Fitting a nanobody to a cupin protein

A proline sits in a short stretch of helix on our target, a cupin type-2 domain-containing protein from Gluconobacter wancherniae. Its neighbours in the chain are a phenylalanine, an arginine and an aspartate, so a binder here meets nonpolar rings alongside charges of both signs.

The target sequence: MRALFVSIVALSAPALAHAQHLDASKVSVIHPKSGVDMQELLGQGAALNSARQSIARFSIAPGTEYPESYNRASEEIFIVIAGRGTVWLDGKAQSLNTGDLVKIAPGVRHKVRADANVALSFYAISAPPFRPDDYVQTH

The starting binder, a 116-residue nanobody: QVQLVESGGGLVRTGGSLRLSCAASGSGVSIMLVKWYRQAPGLQREWIATILNADRKKYASSVEGRFTGSRENEETVYLYLNNLEPEDTAVYYCEVFLRRTWSWYWGQGTQVTVSS

Backbone model:
Amino acid sequence: MRALFVSIVALSAPALAHAQHLDASKVSVIHPKSGVDMQELLGQGAALNSARQSIARFSIAPGTEYPESYNRASEEIFIVIAGRGTVWLDGKAQSLNTGDLVKIAPGVRHKVRADANVALSFYAISAPPFRPDDYVQTH
Amino acid sequence: QVQLVESGGGLVRTGGSLRLSCAASGSGVSIMLVKWYRQAPGLQREWIATILNADRKKYASSVEGRFTGSRENEETVYLYLNNLEPEDTAVYYCEVFLRRTWSWYWGQGTQVTVSS
Repeated sequence: MRALFVSIVALSAPALAHAQHLDASKVSVIHPKSGVDMQELLGQGAALNSARQSIARFSIAPGTEYPESYNRASEEIFIVIAGRGTVWLDGKAQSLNTGDLVKIAPGVRHKVRADANVALSFYAISAPPFRPDDYVQTH
Repeated sequence: QVQLVESGGGLVRTGGSLRLSCAASGSGVSIMLVKWYRQAPGLQREWIATILNADRKKYASSVEGRFTGSRENEETVYLYLNNLEPEDTAVYYCEVFLRRTWSWYWGQGTQVTVSS
């Protein structure tokens, strides 16, 4: 045993920690609130491990709102992959359609709502990666 | 409904030790990150530690070297208080981020009293 390398050896690091491909259908879905599904796809400790950014997938049921928050340091990007809805950025409403991007600077309060009769799905990308101590709920 | 319960406080002499615990109750809880705070009488609540995992821990300078945070399992975390001094007398609080609800929650607080 080389005692010098015991703490350095990334020994048989879990296959998940080195994965380069993800079948998102295999990722656990959590439910932060009724009508909101979330999957942690990429980030520190996520299915695709990354120290540089985070990616989560959200699905928001018709007429459902995800509450307001902001990030202290991370820039966040929404990429709308299905449906329609509204995002508020510091209280200012902006319609969301499939294919739209939203850039959310650090400190910008944001919330999102699916339209009354169609679900809204989007990726949320954060850089630096999401950290709970960077996340501020304002609602 | 999620509830957090701190325990392990009490009366201890100067130089003594205590272990505080913070346990989440409720369906499907998983603590992603814990912060520890304390509030001495007449003062504002003071941050003292942030614990993500074994390799990522931060402490306020007032407690570094004496206090150690650790995780027992996904529902329970500890704060070990060593070499306690009367100035450490305070109500100690945990604040945890739970993965299932993607939200922060406060514990109710536990009193630590350090006698001379």

All structures and outcomes here are a structural model's predictions, plausible but unverified by experiment. Residues are numbered sequentially along each chain, without an antibody numbering scheme.

At the start, the binder's Met32 and Leu33 in CDR1, and Phe97 and Trp104 in CDR3, gather around that proline, target Pro132. Binder Trp102 lies across a patch including target Ile30, Met38 and Phe130, while binder Arg99 forms a salt bridge with target Glu40. Each step edits the best design so far, called the parent.

Q: Is R100Q, in CDR3, expected to increase the binder's affinity for the target?

A: Yes, an increase is expected, and this variant becomes the parent. Arginine and glutamine both just graze target Ile30, His31 and Pro32. The edit removes a positive charge at the rim of the interface, but the contacts don't explain the gain.

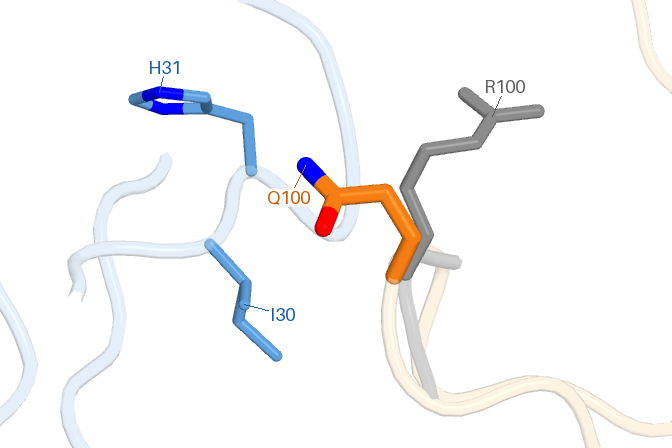
R100Q, with the old side chain in gray, the new one in orange, and target Ile30 and His31 in blue. Each close-up shows one of several predicted models, with close polar atoms joined by dashes; the text counts only contacts that most of the models share.

Q: Relative to the parent, is M32F+Q100E predicted to bind more tightly or more loosely?

A: More tightly, the model says, and both edits are kept. In the parent, binder Met32 rests on target Pro132; phenylalanine reaches Phe130 as well, and a flat aromatic ring suits both surfaces. Binder Glu100 only skims target Ile30.

Elsewhere, binder Arg99 gains a hydrogen bond to the backbone of target Gln44 and settles against Gly45, while CDR3 gives up contacts with target Tyr135 and Gln137. This step cannot separate the two edits' contributions.

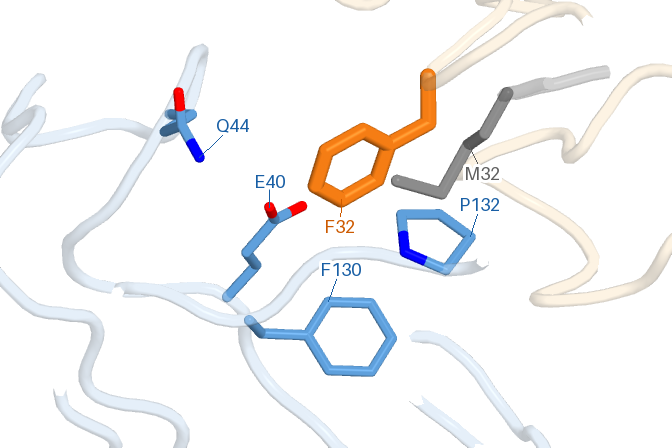
M32F with target Glu40, Gln44, Phe130 and Pro132.

Q: Hypothetically, would T50L, in CDR2, make this binder worse or better?

A: Worse, by prediction, so Thr50 stays. The threonine lightly brushes target Arg131 and Asp133, whereas leucine presses against Asp133. Binder Arg56 also ends up near target Arg131. A greasy group against a carboxylate and two positive charges close together could each carry a cost.

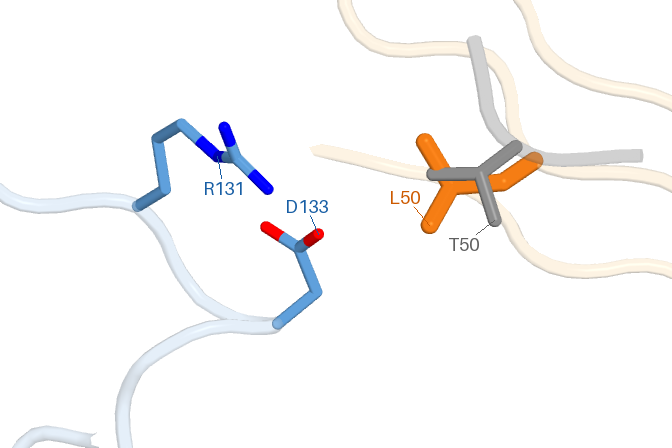
T50L beside target Arg131 and Asp133.

Q: Is R99F, in CDR3, expected to raise affinity?

A: No; a large decrease is expected, and the parent stands. Binder Arg99 pairs with target Glu40, hydrogen-bonds to the Gln44 backbone and lies against Gly45. Phenylalanine can supply neither the charge nor the hydrogen bond, which may be why the variant has no reliable placement on the target.

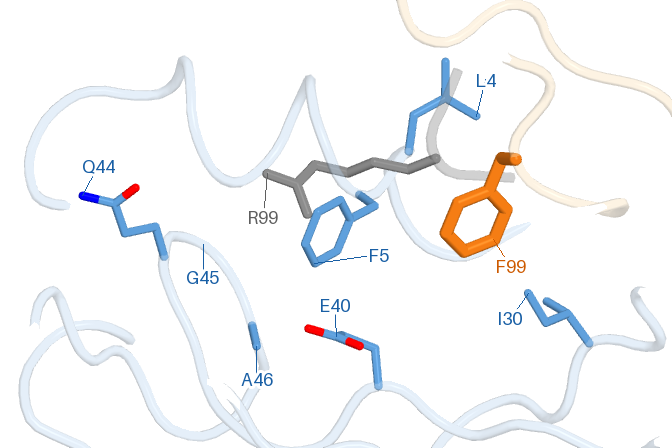
R99F with target residues including Glu40, Gln44, Gly45 and Ala46.

Q: Is the R56S variant modelled as a tighter or a looser binder than the parent?

A: Tighter in the model, and the edit is carried forward. In CDR2, Arg56 makes only glancing contact with target Gln44 and Arg131. Serine hydrogen-bonds to Arg131, and binder Leu52 comes to rest against Gln44. The likely benefit is that the target's arginine now meets a small, neutral partner in place of another positive charge.

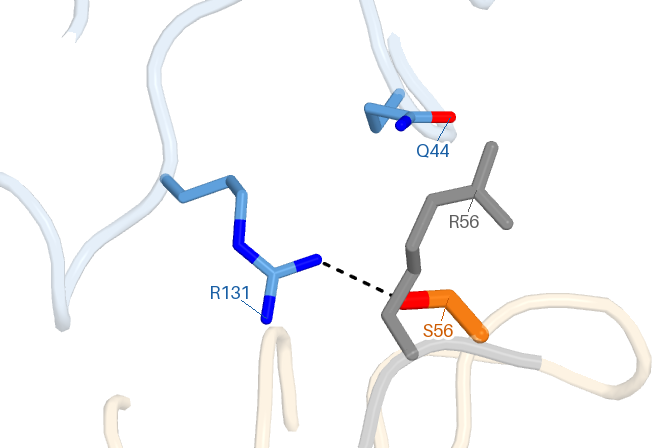
R56S beside target Gln44 and Arg131.

Q: Would F32W+F97Y be predicted to make binding worse or better?

A: Much worse by prediction, and neither edit is kept. In the parent, binder Phe32 touches target Gln44, Phe130 and Pro132; the bulkier tryptophan trades Gln44 for Glu40. Binder Tyr97 sits on Pro132, as Phe97 does.

Binder Leu52 loses target Gln44, and binder Trp102 loses target Pro32 and Glu40. The enlarged side chains may unsettle the surrounding fit, though neither can be blamed alone.

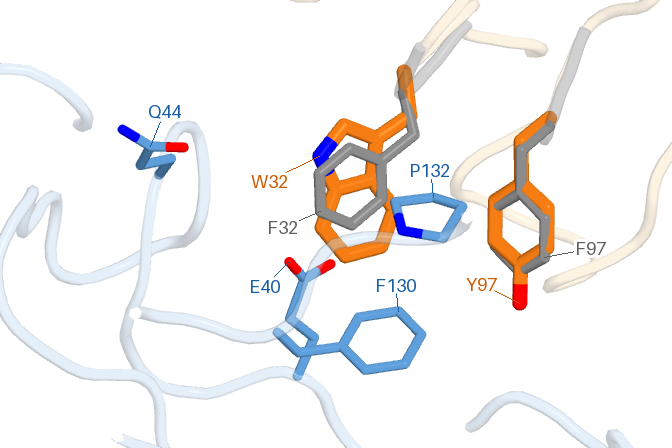
F32W+F97Y with target Glu40, Gln44, Phe130 and Pro132.

Q: Should we expect S56K+F97I to increase affinity?

A: No; a large drop is expected, so the parent remains. Binder Ser56 hydrogen-bonds to target Arg131, and binder Phe97 rests on target Pro132. Lysine restores a positive charge near that arginine, while isoleucine replaces a flat ring with a branched chain. Either could hurt, and the variant's pose is too uncertain to read new contacts from.

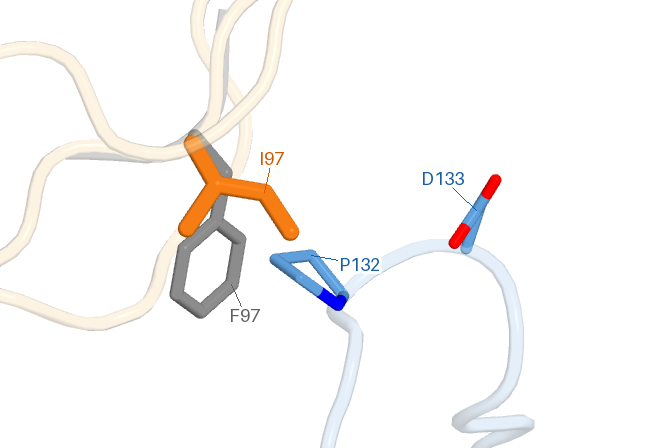
F97I laid onto the parent's pose, with target Pro132 and Asp133.

Q: Compared with the parent, is F97H a tighter or a looser binder?

A: It is predicted to be far looser, and is dropped. With histidine replacing the phenyl ring that meets target Pro132, the model cannot place the binder with confidence. Histidine is aromatic too, but smaller and more polar, which suggests that this position needs a hydrophobic face.

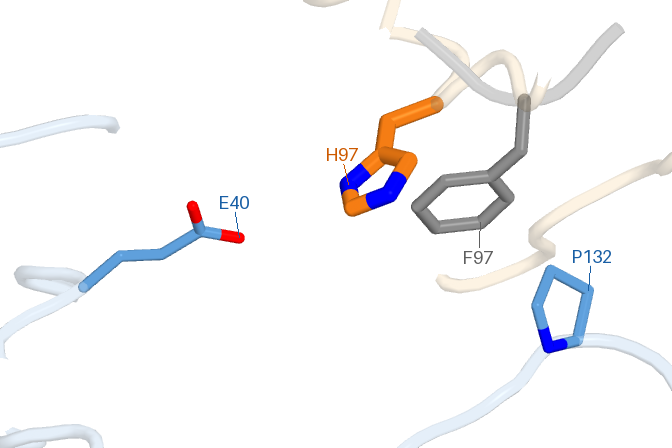
F97H with target Glu40 and Pro132.

Q: Hypothetically, would F32L make the nanobody worse or better at binding?

A: Much worse in the prediction, so Phe32 stays. Where phenylalanine covers target Gln44, Phe130 and Pro132, leucine only grazes Pro132. Binder Leu52 and Ser56 lose their hold on target Gln44 and Arg131.

CDR3 regains its starting contacts with target Tyr135, Gln137 and the Pro132 backbone, evidently without compensating. The ring may help seat the binder so that CDR2 can reach the target.

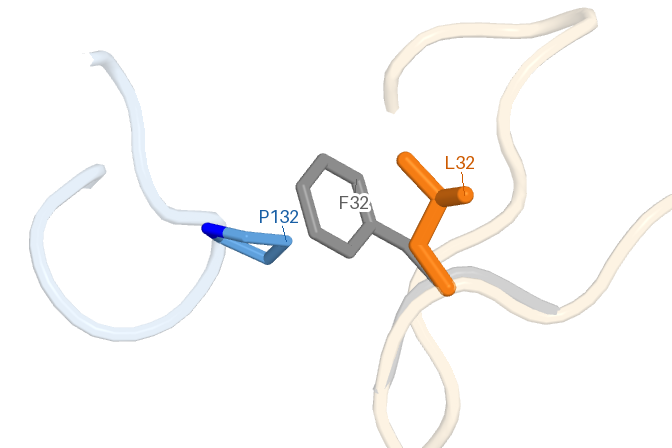
F32L beside target Pro132, with the parent laid onto the new pose.

Q: Is F32V expected to strengthen binding?

A: No; a large decrease is expected, and the edit is discarded. Valine scarcely reaches target Pro132, and the pose shifts. As with leucine, the CDR2 contacts go and the old CDR3 contacts return. Hydrophobicity alone seems insufficient here without phenylalanine's reach and shape.

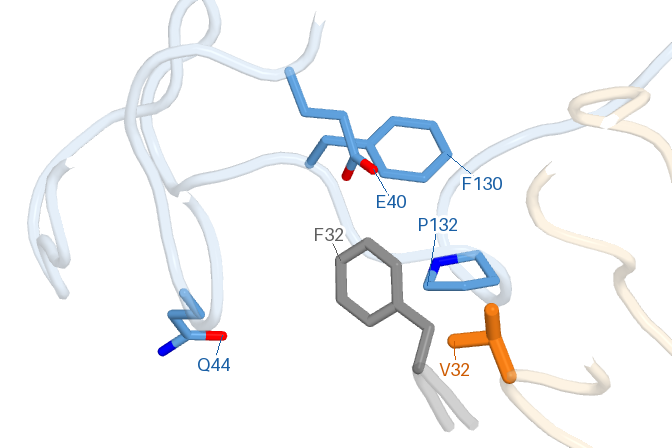
F32V with target Glu40, Gln44, Phe130 and Pro132.

Q: Relative to the parent, does L33P bind more tightly or more loosely?

A: Far more loosely, as modelled, so Leu33 stays. This CDR1 leucine lies against target Pro132 and Asp133. Proline keeps only Pro132, and the binder adopts a different pose. Proline's shorter reach and constrained backbone could both disturb the loop's fit.

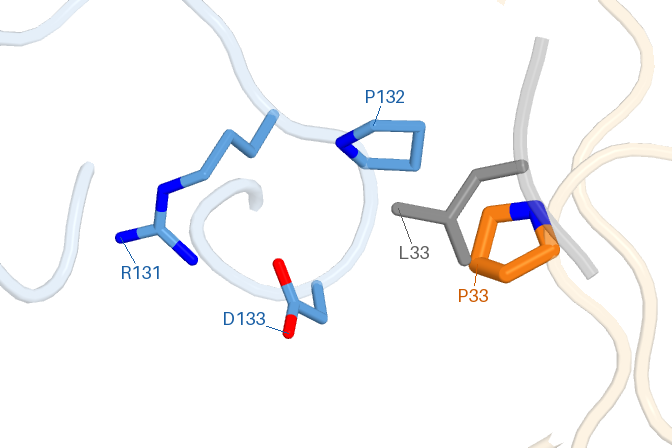
L33P with target Arg131, Pro132 and Asp133.

Q: Would F97Y+R99E, both in CDR3, make for a worse binder or a better one?

A: A much worse one is predicted, and the parent is retained. No dependable pose emerges. Glutamate puts a negative charge where binder Arg99 pairs with target Glu40, so repulsion is plausible. Tyrosine also adds a hydroxyl to the ring that meets target Pro132, and its share of the loss is unknown.

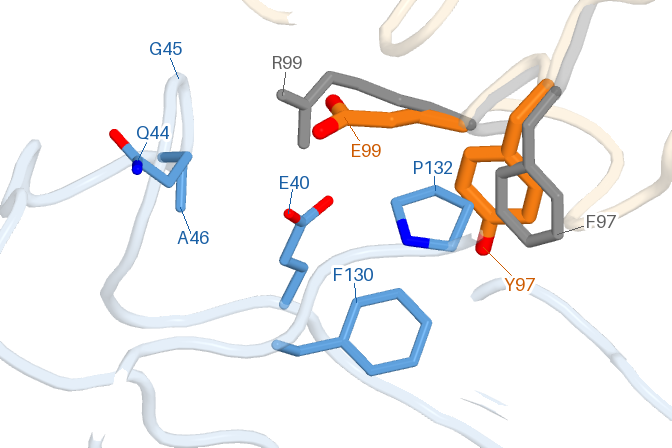
F97Y+R99E laid onto the parent's pose, with target residues including Glu40, Gln44, Phe130 and Pro132.

Q: Is an affinity gain expected from F32L+T50P?

A: No; a large loss is expected, and both edits are dropped. The binder sits differently, with Leu32 just brushing target Pro132. Binder Pro50 makes no lasting contact, where threonine skims target Arg131 and Asp133. F32L is already costly alone, so this says little about the proline.

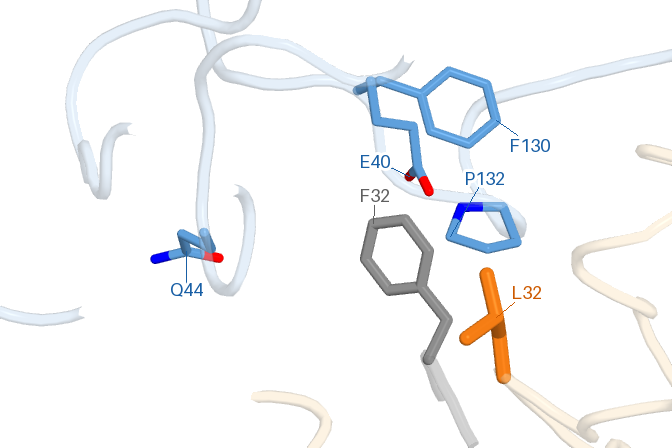
F32L with target Glu40, Gln44, Phe130 and Pro132.

Q: Next to the parent, is F32M+R99L a tighter or a looser binder?

A: Far looser by prediction, so the parent is unchanged. The edits remove both the ring lying on target Phe130 and Pro132 and the charge pairing with target Glu40. The model settles on no convincing complex, and the two effects cannot be separated here.

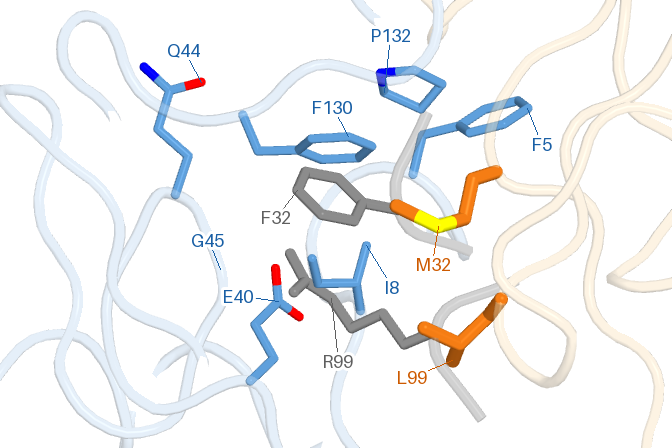
F32M+R99L with target residues including Glu40, Gln44, Gly45, Phe130 and Pro132.

Q: Hypothetically, would R99L alone make binding worse or better?

A: Much worse, the model predicts, and Arg99 stays. Even with binder Phe32 present, no trustworthy pose is found. Leucine, like phenylalanine at position 99, cannot pair with target Glu40 or hydrogen-bond to the Gln44 backbone, suggesting that arginine's charged tip is what matters.

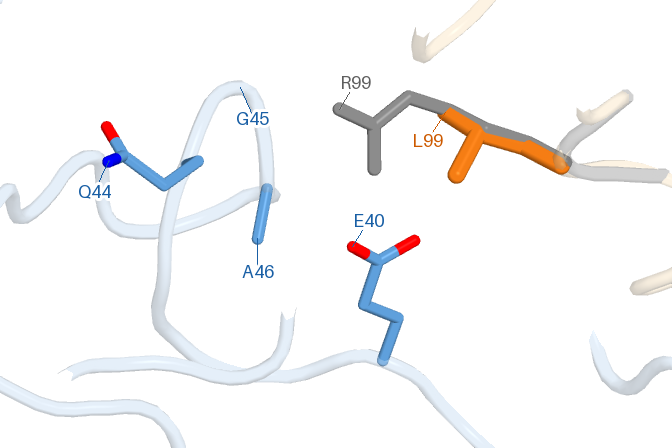
R99L laid onto the parent's pose, with target Glu40, Gln44, Gly45 and Ala46.

The best design overall comes from step five and carries M32F+R56S+R100E relative to the start, with position 100 passing through glutamine on the way. It is predicted to bind far better than the starting nanobody, and its interface is modelled with confidence.

Its sequence: QVQLVESGGGLVRTGGSLRLSCAASGSGVSIFLVKWYRQAPGLQREWIATILNADSKKYASSVEGRFTGSRENEETVYLYLNNLEPEDTAVYYCEVFLRETWSWYWGQGTQVTVSS

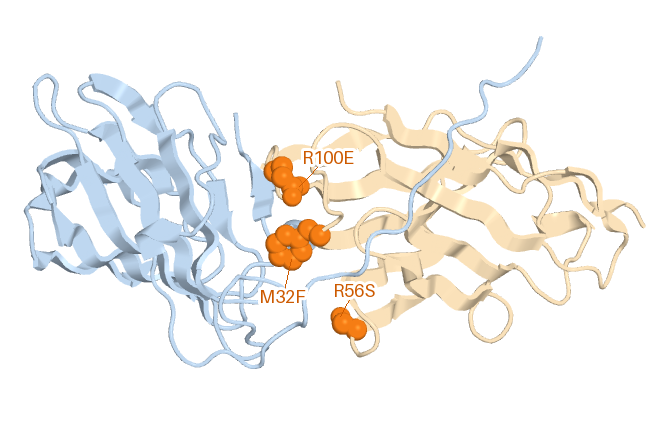
The whole final complex, with the target in pale blue, the binder in pale orange and side chains that differ from the start as orange spheres.

So what does this target want? The predictions favor a hydrophobic cluster around target Pro132, built from binder Phe32, Leu33, Phe97 and Trp104. Binder Trp102 covers target Ile30, Pro32, Met38, Glu40 and Phe130, and binder Leu52 meets target Gln44 and Arg131, although no edit tests Leu52 or either tryptophan.

Around that core, they favor arginine at binder position 99 for target Glu40 and the Gln44 backbone, and a small hydrogen-bonding residue at 56 for target Arg131. At binder position 100, glutamine fares better than arginine, while glutamate is only tested alongside M32F.

In the binder, the predictions argue against smaller aliphatic side chains at 32, proline at 33, leucine at 50, histidine at 97 and nonpolar replacements at 99. They also disfavor enlarging the rings at 32 and 97 together, and suggest keeping positive charge away from target Arg131.